# Side-chain replacements in a nanobody modelled against a tetrahydromethanopterin synthesis protein

The target is a bacterial tetrahydromethanopterin synthesis protein.

Target sequence: MIHETVITTASSDGHPHVAPMGVRFEHGLAILAPFKPSKTLDNILETQAAVINFTTDVRIFAGCVTGAQRDWPTRAASRVGSVRLQQSLAHTELLLDHMTDDPQRPVLHMRCVHSEMHAPFGGFNRAQAAVVEGAILVSRLFMLPADKVDREMAYLQIAIDKTAGPDELAAWQWITAAVERFRATGTASESGKSSAPASSHAGTT

Starting nanobody, numbered sequentially along the chain: QVQLQESGGGLVQAGGSLRLSCAASGNIFEFDIMGWYRQAPGKEREFVAAINGDRETGYADSVKGRFTISRDNAKNTVYLQMNSLKPEDTAVYYCASLILGYWGQGTQVTVSS

Predicted complex (target, then binder):
Amino acid sequence: MIHETVITTASSDGHPHVAPMGVRFEHGLAILAPFKPSKTLDNILETQAAVINFTTDVRIFAGCVTGAQRDWPTRAASRVGSVRLQQSLAHTELLLDHMTDDPQRPVLHMRCVHSEMHAPFGGFNRAQAAVVEGAILVSRLFMLPADKVDREMAYLQIAIDKTAGPDELAAWQWITAAVERFRATGTASESGKSSAPASSHAGTT
Amino acid sequence: QVQLQESGGGLVQAGGSLRLSCAASGNIFEFDIMGWYRQAPGKEREFVAAINGDRETGYADSVKGRFTISRDNAKNTVYLQMNSLKPEDTAVYYCASLILGYWGQGTQVTVSS
Repeated sequence: MIHETVITTASSDGHPHVAPMGVRFEHGLAILAPFKPSKTLDNILETQAAVINFTTDVRIFAGCVTGAQRDWPTRAASRVGSVRLQQSLAHTELLLDHMTDDPQRPVLHMRCVHSEMHAPFGGFNRAQAAVVEGAILVSRLFMLPADKVDREMAYLQIAIDKTAGPDELAAWQWITAAVERFRATGTASESGKSSAPASSHAGTT
Repeated sequence: QVQLQESGGGLVQAGGSLRLSCAASGNIFEFDIMGWYRQAPGKEREFVAAINGDRETGYADSVKGRFTISRDNAKNTVYLQMNSLKPEDTAVYYCASLILGYWGQGTQVTVSS
């Protein structure tokens, strides 16, 4: 079972890094598999520490994946030399136990050394799930036909329309803007790349 | 604010190889889709290859098996290894940040018969 979480780390200089990441638990260890190179991996190798943040604030997922908002408020962890999200439902503080190294994707086995609950889980929300799925779609846009993306986005929009609050709407707007930006970049290479520099060129614009 | 600069283009004989580099002026966004596009004279810019933060890759059918994209976020660099080059590969090659929407200035690749 893979948990969709937010991993926070810090450099030895104390600079925080916030990254959505899947986590699984096996034999009492948390399993993280960041790609090489990554800031999350570098920070864990440097400090031996990370924090799992359990949250329903899907703005963090959408903001990080789309680049719309990458910096999120953090505070010092209580037991490890790292940071946690300032706002989360719960967090778990980790220390590196061992690593299975790999040229592209090492597997980090982390001990859970402290856990704390901050707020209750309020129940499933379909708009929150739709934002998470939308973020995954954004990461794979180059592999998918445009009409398939349109059908998937239209399906996800139903959950947004019916169950979103303000935070889910803000996250969804970042997802839709990223899809539009990706298409504009690809379309510009196909239809507008030669006629729409910053000049006042009188093309079909 | 990241600027993209392509290098490694040039003149090569058919069947030869080139490695293009795309240097970013700052940290490459780890969740971005980094891509290569090309434009031949009188033609539209076309997709060549892309790679995401999870190292999933995609290629145009015309380059599959000959071209390999890679990224090194620690070096802020994206690479395109081009093998078995054909005259049809002659173009200006552009690096792009597809989620953030930035383009490089391009590097010329010319493949002589």

All structures, and all judgements of whether a change helps, harms or preserves binding, are computed rather than measured.

## 1. N52->Y, D54->Y and R55->L

With N52->Y, D54->Y and R55->L in CDR2, the design is much less likely to bind, by the model. In the parent sequence, N52 and R55 hydrogen-bond to the backbone of target S139 and K36, respectively, and D54 lies against target F35. Losing those polar anchors may matter, but no reliable pose emerges to test the idea. The parent sequence is retained.

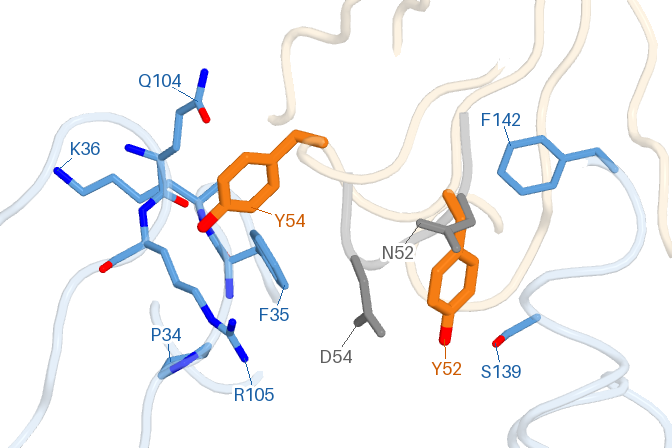
D54->Y and N52->Y, overlaid on the earlier pose near target F35, K36, S139 and F142, with old side chains gray, new ones orange and target residues blue. In every panel, a dashed line is a polar contact in that particular model; the text counts only contacts that most of the models share.

## 2. I28->L

The CDR1 replacement I28->L lowers the predicted likelihood of binding and is dropped. I28 has no consistent contact with the target, and leucine only grazes target R70. The contacts do not explain the decline.

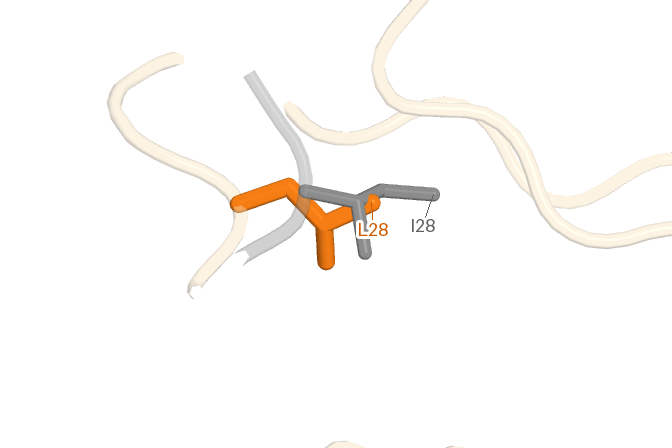
I28->L, with no target residue close enough to be drawn.

## 3. F29->P

The model rates F29->P, in CDR1, as far less likely to bind. The phenylalanine covers target C64, V65, T66, G67 and R70, where a helix gives way to a loop. Proline keeps only R70, and the nanobody shifts. Its short, nonpolar ring probably cannot engage the helix, and it may also constrain CDR1. The parent sequence stands.

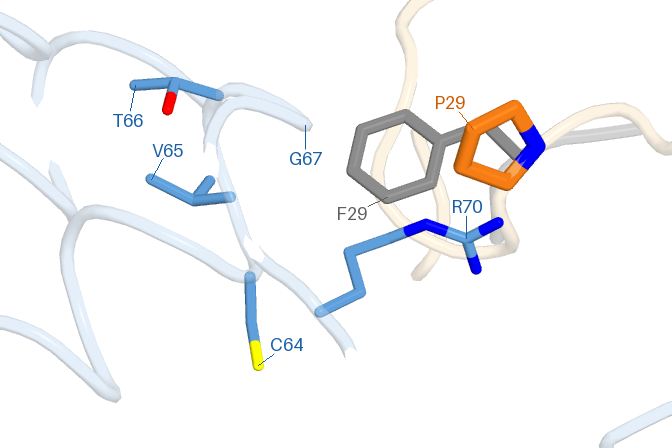
F29->P beside target C64, V65, T66, G67 and R70.

## 4. L98->E

L98->E in CDR3 makes binding much less likely in the model and is discarded. Leucine rests on F182 and T185 of a target helix, whereas glutamate keeps only F182. As the pose moves, binder F29 trades target V65, T66 and G67 for H17. A carboxylate is plausibly a poor fit against an aromatic surface that offers no compensating charge.

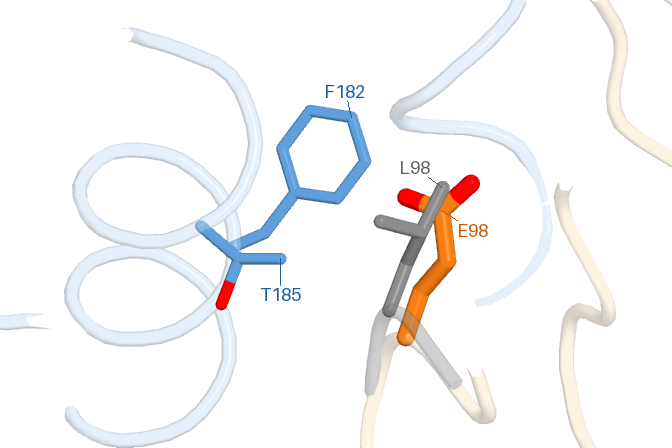
L98->E beside target F182 and T185.

## 5. F29->R, G53->T and L98->Y

Combining F29->R, G53->T and L98->Y gives a design far less likely to bind, by the model. The nanobody docks differently, and R29 leaves the target C64 region to brush P37. Binder T53 meets target F35, while Y98 lies against target F142, F182, T187 and A188 and forms backbone hydrogen bonds. These gains apparently do not compensate for leaving the original arrangement, and the parent sequence is kept.

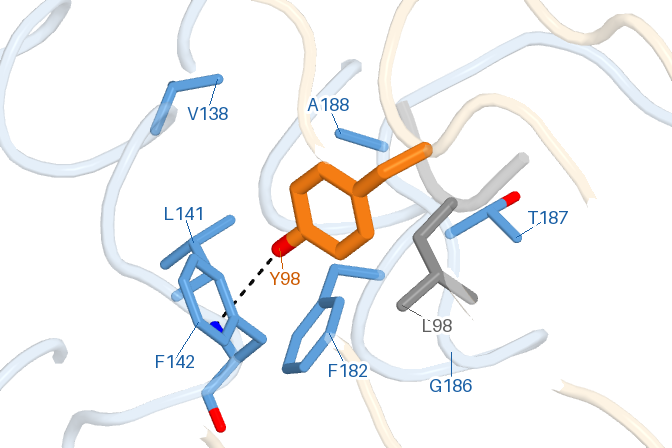
L98->Y among target F142, F182, T187 and A188.

## 6. I33->N, N52->S and D54->M

Predicted binding becomes much less likely with I33->N, N52->S and D54->M, and none is adopted. In the parent sequence, CDR1 residue I33 contacts target S139, F142 and F182, while N52 also rests on F142. A polar amide at 33 and a shorter side chain at 52 may suit this aromatic patch poorly, though the model cannot place the design with confidence.

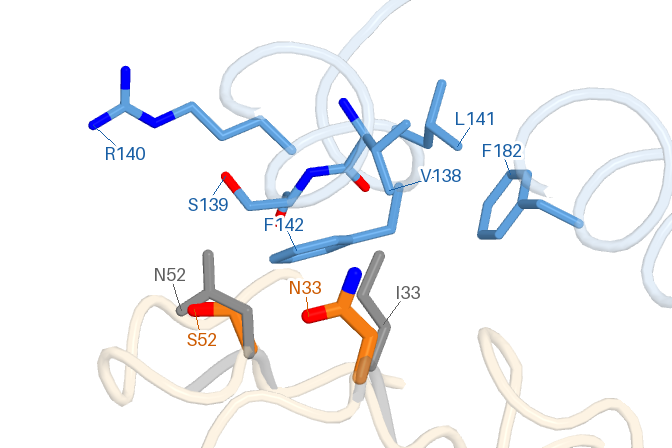
I33->N and N52->S, overlaid on the earlier pose near target S139, F142 and F182.

## 7. F29->Q, I33->Y and T57->W

The design carrying F29->Q, I33->Y and T57->W is much less likely to bind in the model. It removes the ring that covers target C64 and V65 and adds bulk at two binder positions near target F142. Crowding is possible, but without a dependable pose the cause is unresolved. The parent sequence is unchanged.

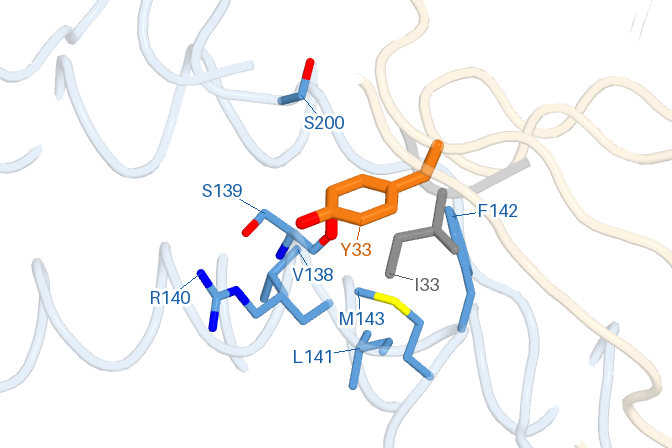
I33->Y near target V138, S139, F142 and M143.

## 8. I33->P, I51->L and D54->E

With I33->P, I51->L and D54->E, the design is more likely to bind, by the model, and becomes the parent sequence. P33 holds target S139 and F142 but releases F182, L51 lightly touches F142, and E54 stays on target F35. The pose adjusts, bringing binder F47, R55 and N73 onto target F142, Q104 and P103, respectively, while binder F29 loses C64, V65 and T66. The broader fit may explain the gain, which cannot be assigned to one replacement.

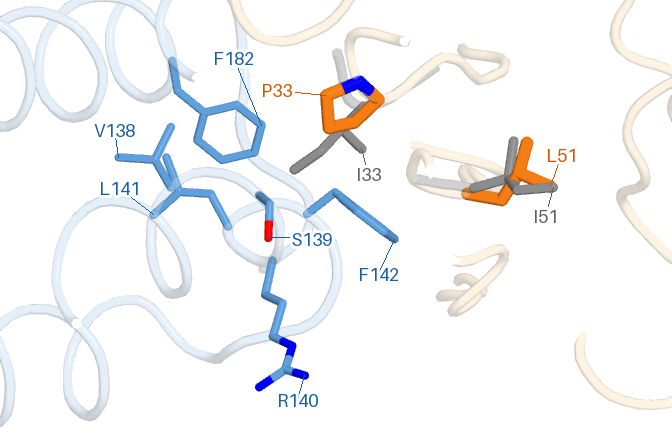
I33->P and I51->L near target S139, F142 and F182.

## 9. F29->Y

F29->Y raises the modelled likelihood of binding and is carried forward. In the parent sequence, F29 no longer has a stable contact. Tyrosine lies against target C64 and R70 and hydrogen-bonds to the C64 backbone. With a shift in pose, binder F31 gains target V65 and I99 loses target V138. The added hydroxyl probably reconnects CDR1 to the helix end, where backbone groups can be free to accept a hydrogen bond.

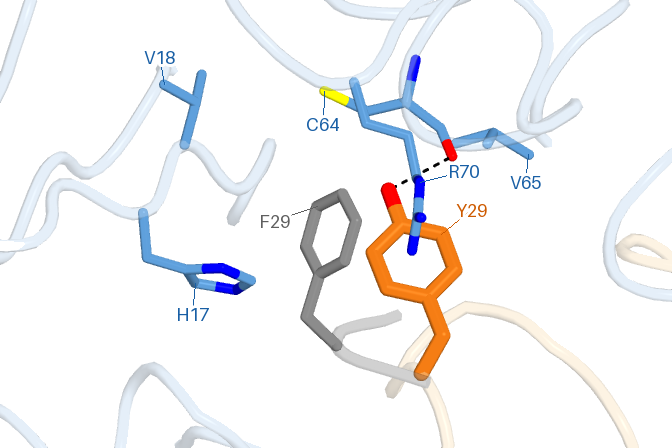
F29->Y beside target H17, C64, V65 and R70.

## 10. E30->D, N52->R and G58->S

Together, E30->D, N52->R and G58->S leave the design far less likely to bind, by the model. The shorter D30 hydrogen-bonds to target S38 in place of H17 and T40. R52 and S58 bond to the backbone of target S139 and F142, but R52 brings positive charge close to target R140. Binder Y29 also loses target C64. Repulsion and a displaced CDR1 may outweigh the new bonds, and the parent sequence remains.

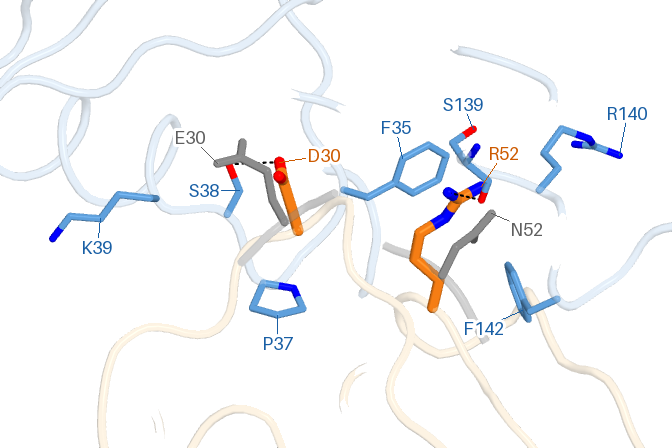
E30->D and N52->R near target S38, S139, R140 and F142.

## 11. A50->K, N52->Y and L100->Y

The model finds binding much less likely after A50->K, N52->Y and L100->Y, so the design is set aside. In the parent sequence, A50 and N52 sit against target F142, and L100 of CDR3 against target R70. Each new side chain is larger and might obstruct that fit, but the predicted pose is too uncertain to tell.

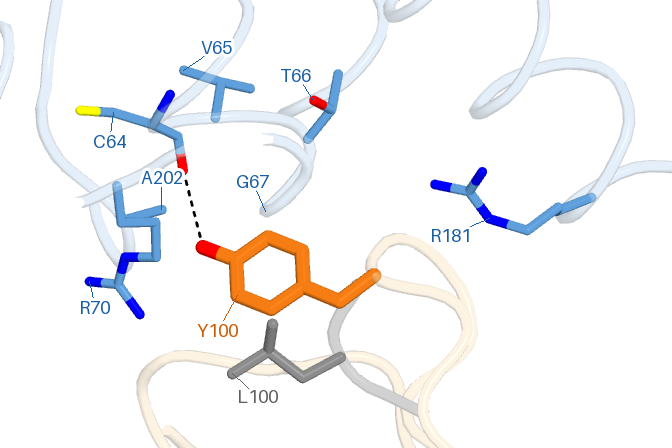
L100->Y near target T66, G67, R70 and R181.

## 12. F31->N, G53->T and E54->Q

F31->N, G53->T and E54->Q yield a design less likely to bind, by the model. In CDR1, F31 contacts target A19, P20, F35 and V65, a nonpolar patch that asparagine fails to hold. Neutral Q54 stays on F35 but lacks the salt bridges of E54 to target R105 and R140. T53 makes only glancing contact, and binder R55 loses its bond to target K36. Both lost packing and lost charge could contribute. The parent sequence is retained.

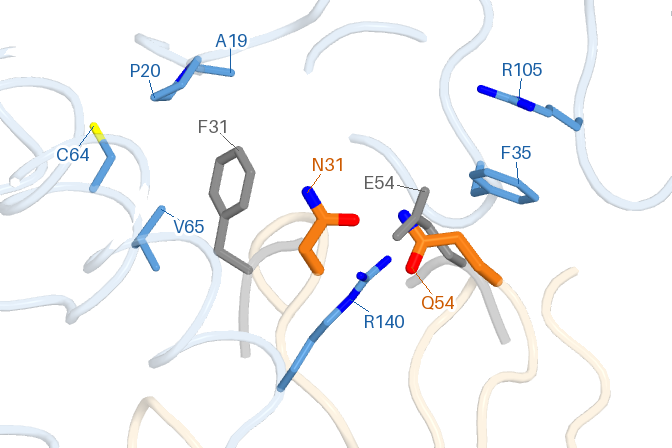
E54->Q and F31->N near target A19, P20, F35, V65, R105 and R140.

## 13. F31->I, L51->I and I99->T

Binding is predicted to be far less likely with F31->I, L51->I and I99->T, which are not kept. Of the target patch under F31, isoleucine reaches only V65. I51 still grazes target F142 and T99 still meets target T66, but binder Y29 loses its bond to target C64 as the pose moves. Hydrophobic character alone may be insufficient at binder position 31.

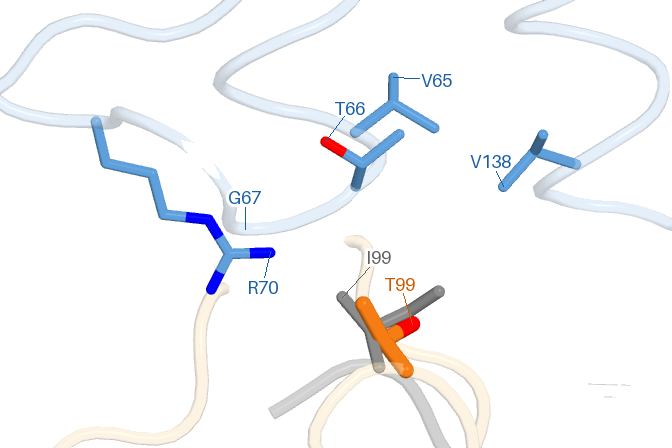
I99->T near target V65, T66, G67 and V138.

## 14. Y29->H, G58->Y and L100->E

The replacements Y29->H, G58->Y and L100->E sharply reduce the modelled likelihood of binding. Histidine hydrogen-bonds to target R70 but gives up C64. Y58 settles on target M143, while E100 leaves R70 and only skims target T185, despite its complementary charge. Binder E30 also loses target H17, S38 and T40, suggesting that CDR1 is less securely seated. The parent sequence stands.

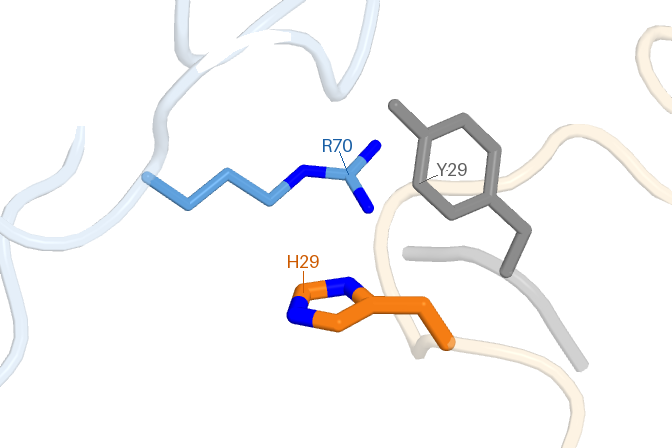
Y29->H beside target R70, with the old binder overlaid on the new pose.

## 15. G58->K

G58->K in CDR2 is less likely to bind, by the model, and is dropped. Glycine hardly touches target F142 and M143, whereas lysine lies against both. However, the pose shifts: binder I99 gains target V138, but F47 loses target F142 and E30 loses its bond to target T40. A side chain here may disturb more packing than it supplies.

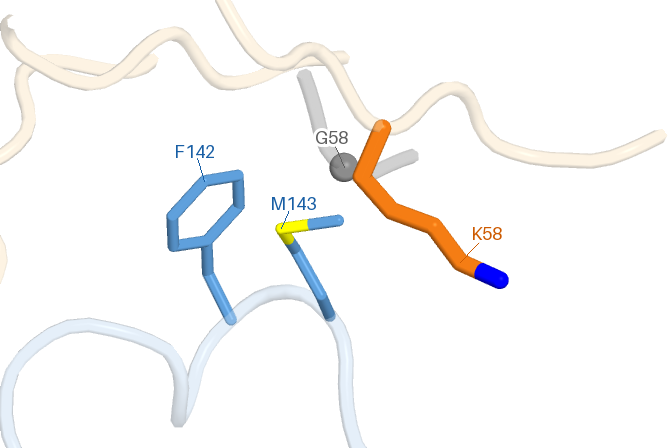
G58->K beside target F142 and M143.

## 16. F31->L, L51->I and Y102->D

With F31->L, L51->I and Y102->D, the model considers binding much less likely. L31 merely brushes target P20 and V65, I51 remains marginal, and CDR3 position 102 has no stable contact before or after. Binder D32 gains a salt bridge to target R70, but Y29 exchanges its bond to target C64 for one to V18, and E54 loses its bridge to target R105. A poorly filled patch at binder position 31 is again a plausible cause. The parent sequence is kept.

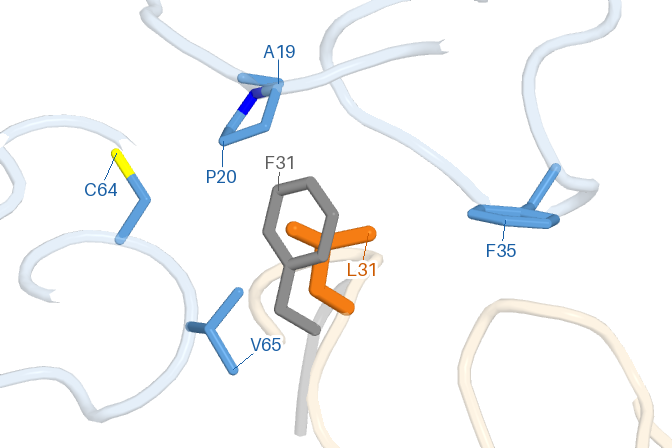
F31->L among target A19, P20, F35, C64 and V65.

## 17. P33->Q, L51->W and N52->L

A design with P33->Q, L51->W and N52->L is far less likely to bind in the model and is not adopted. Q33 and L52 both leave target F142 for S139, with L52 also touching M143, while W51 meets target P37. Binder Y37 takes up F142, but Y29 and E30 lose their bonds to target C64 and H17. Repacking around F142 seems to pull CDR1 out of place.

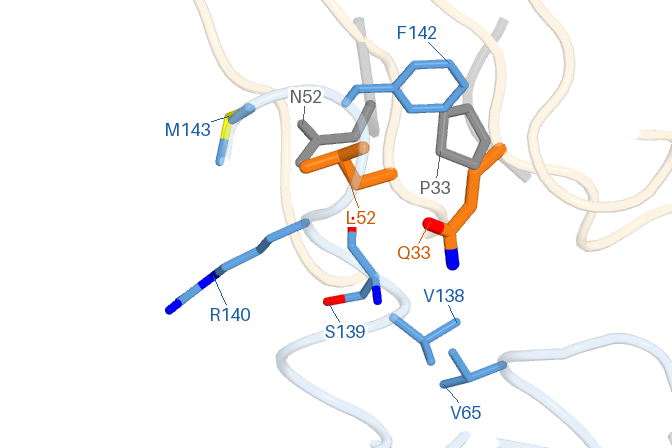
P33->Q and N52->L near target S139, F142 and M143.

## 18. Y29->N, G53->Y and E56->D

Y29->N, G53->Y and E56->D make the design more likely to bind, by the model, and it becomes the parent sequence. N29 hydrogen-bonds to the backbone of target C64 and V65 and stays against R70. Y53 turns a faint contact with target F35 into packing and a backbone hydrogen bond, while D56 preserves the salt bridge to target R140. Binder N27 and I28 gain bonds to R70, although E30 loses target S38 and T40, and E54 its bridge to target R105. The added backbone bonds may explain the gain, but no replacement is tested alone.

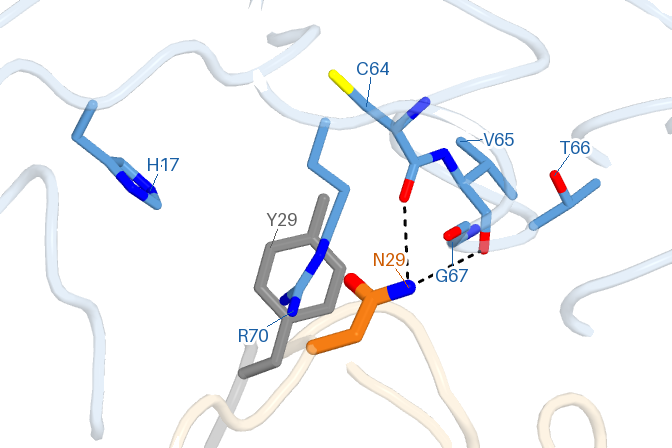
Y29->N beside target C64, V65, T66 and R70.

## What the predictions favor

Design 18 is the best overall. It carries F29->N, I33->P, I51->L, G53->Y, D54->E and E56->D, has a confidently modelled interface, and is far more likely to bind than the starting nanobody, by the model.

Final sequence: QVQLQESGGGLVQAGGSLRLSCAASGNINEFDPMGWYRQAPGKEREFVAALNYERDTGYADSVKGRFTISRDNAKNTVYLQMNSLKPEDTAVYYCASLILGYWGQGTQVTVSS

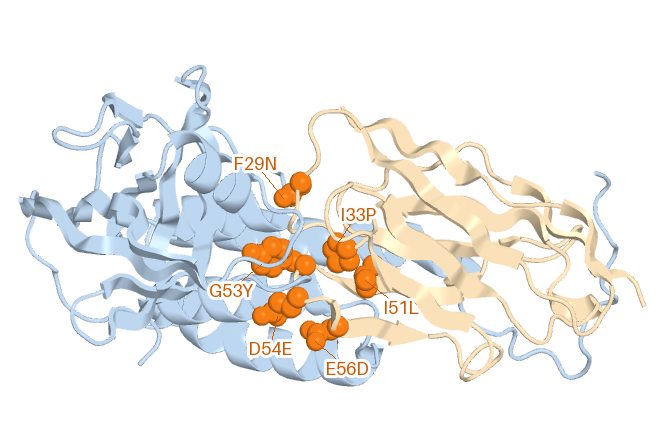
The final complex, with the target pale blue, the binder pale orange and side chains that differ from the start as orange spheres.

In CDR1, the predictions favor a side chain at 29 that hydrogen-bonds to the backbone of target C64, as tyrosine and asparagine do. Beside it, E30 bonds to target H17 and F31 fills the nonpolar patch at target A19, P20 and V65. Target F142 is best surrounded by compact binder residues, P33, A50 and N52, together with framework F47. In CDR2, Y53 and R55 bond to the backbone of the target F35–K36 loop, and an acid at 56 pairs with target R140. In CDR3, hydrophobic L98 covers target F142 and F182, and I99 meets target T66 and V138.

The predictions disfavor proline at binder position 29, leucine at 28, glutamate at 98 and lysine at 58. Replacing F31 or N52 also fares poorly, although that evidence comes only from combined replacements. Above all, they favor keeping the target C64 and F142 regions engaged together, since new contacts that unseat CDR1 usually accompany a lower predicted likelihood of binding.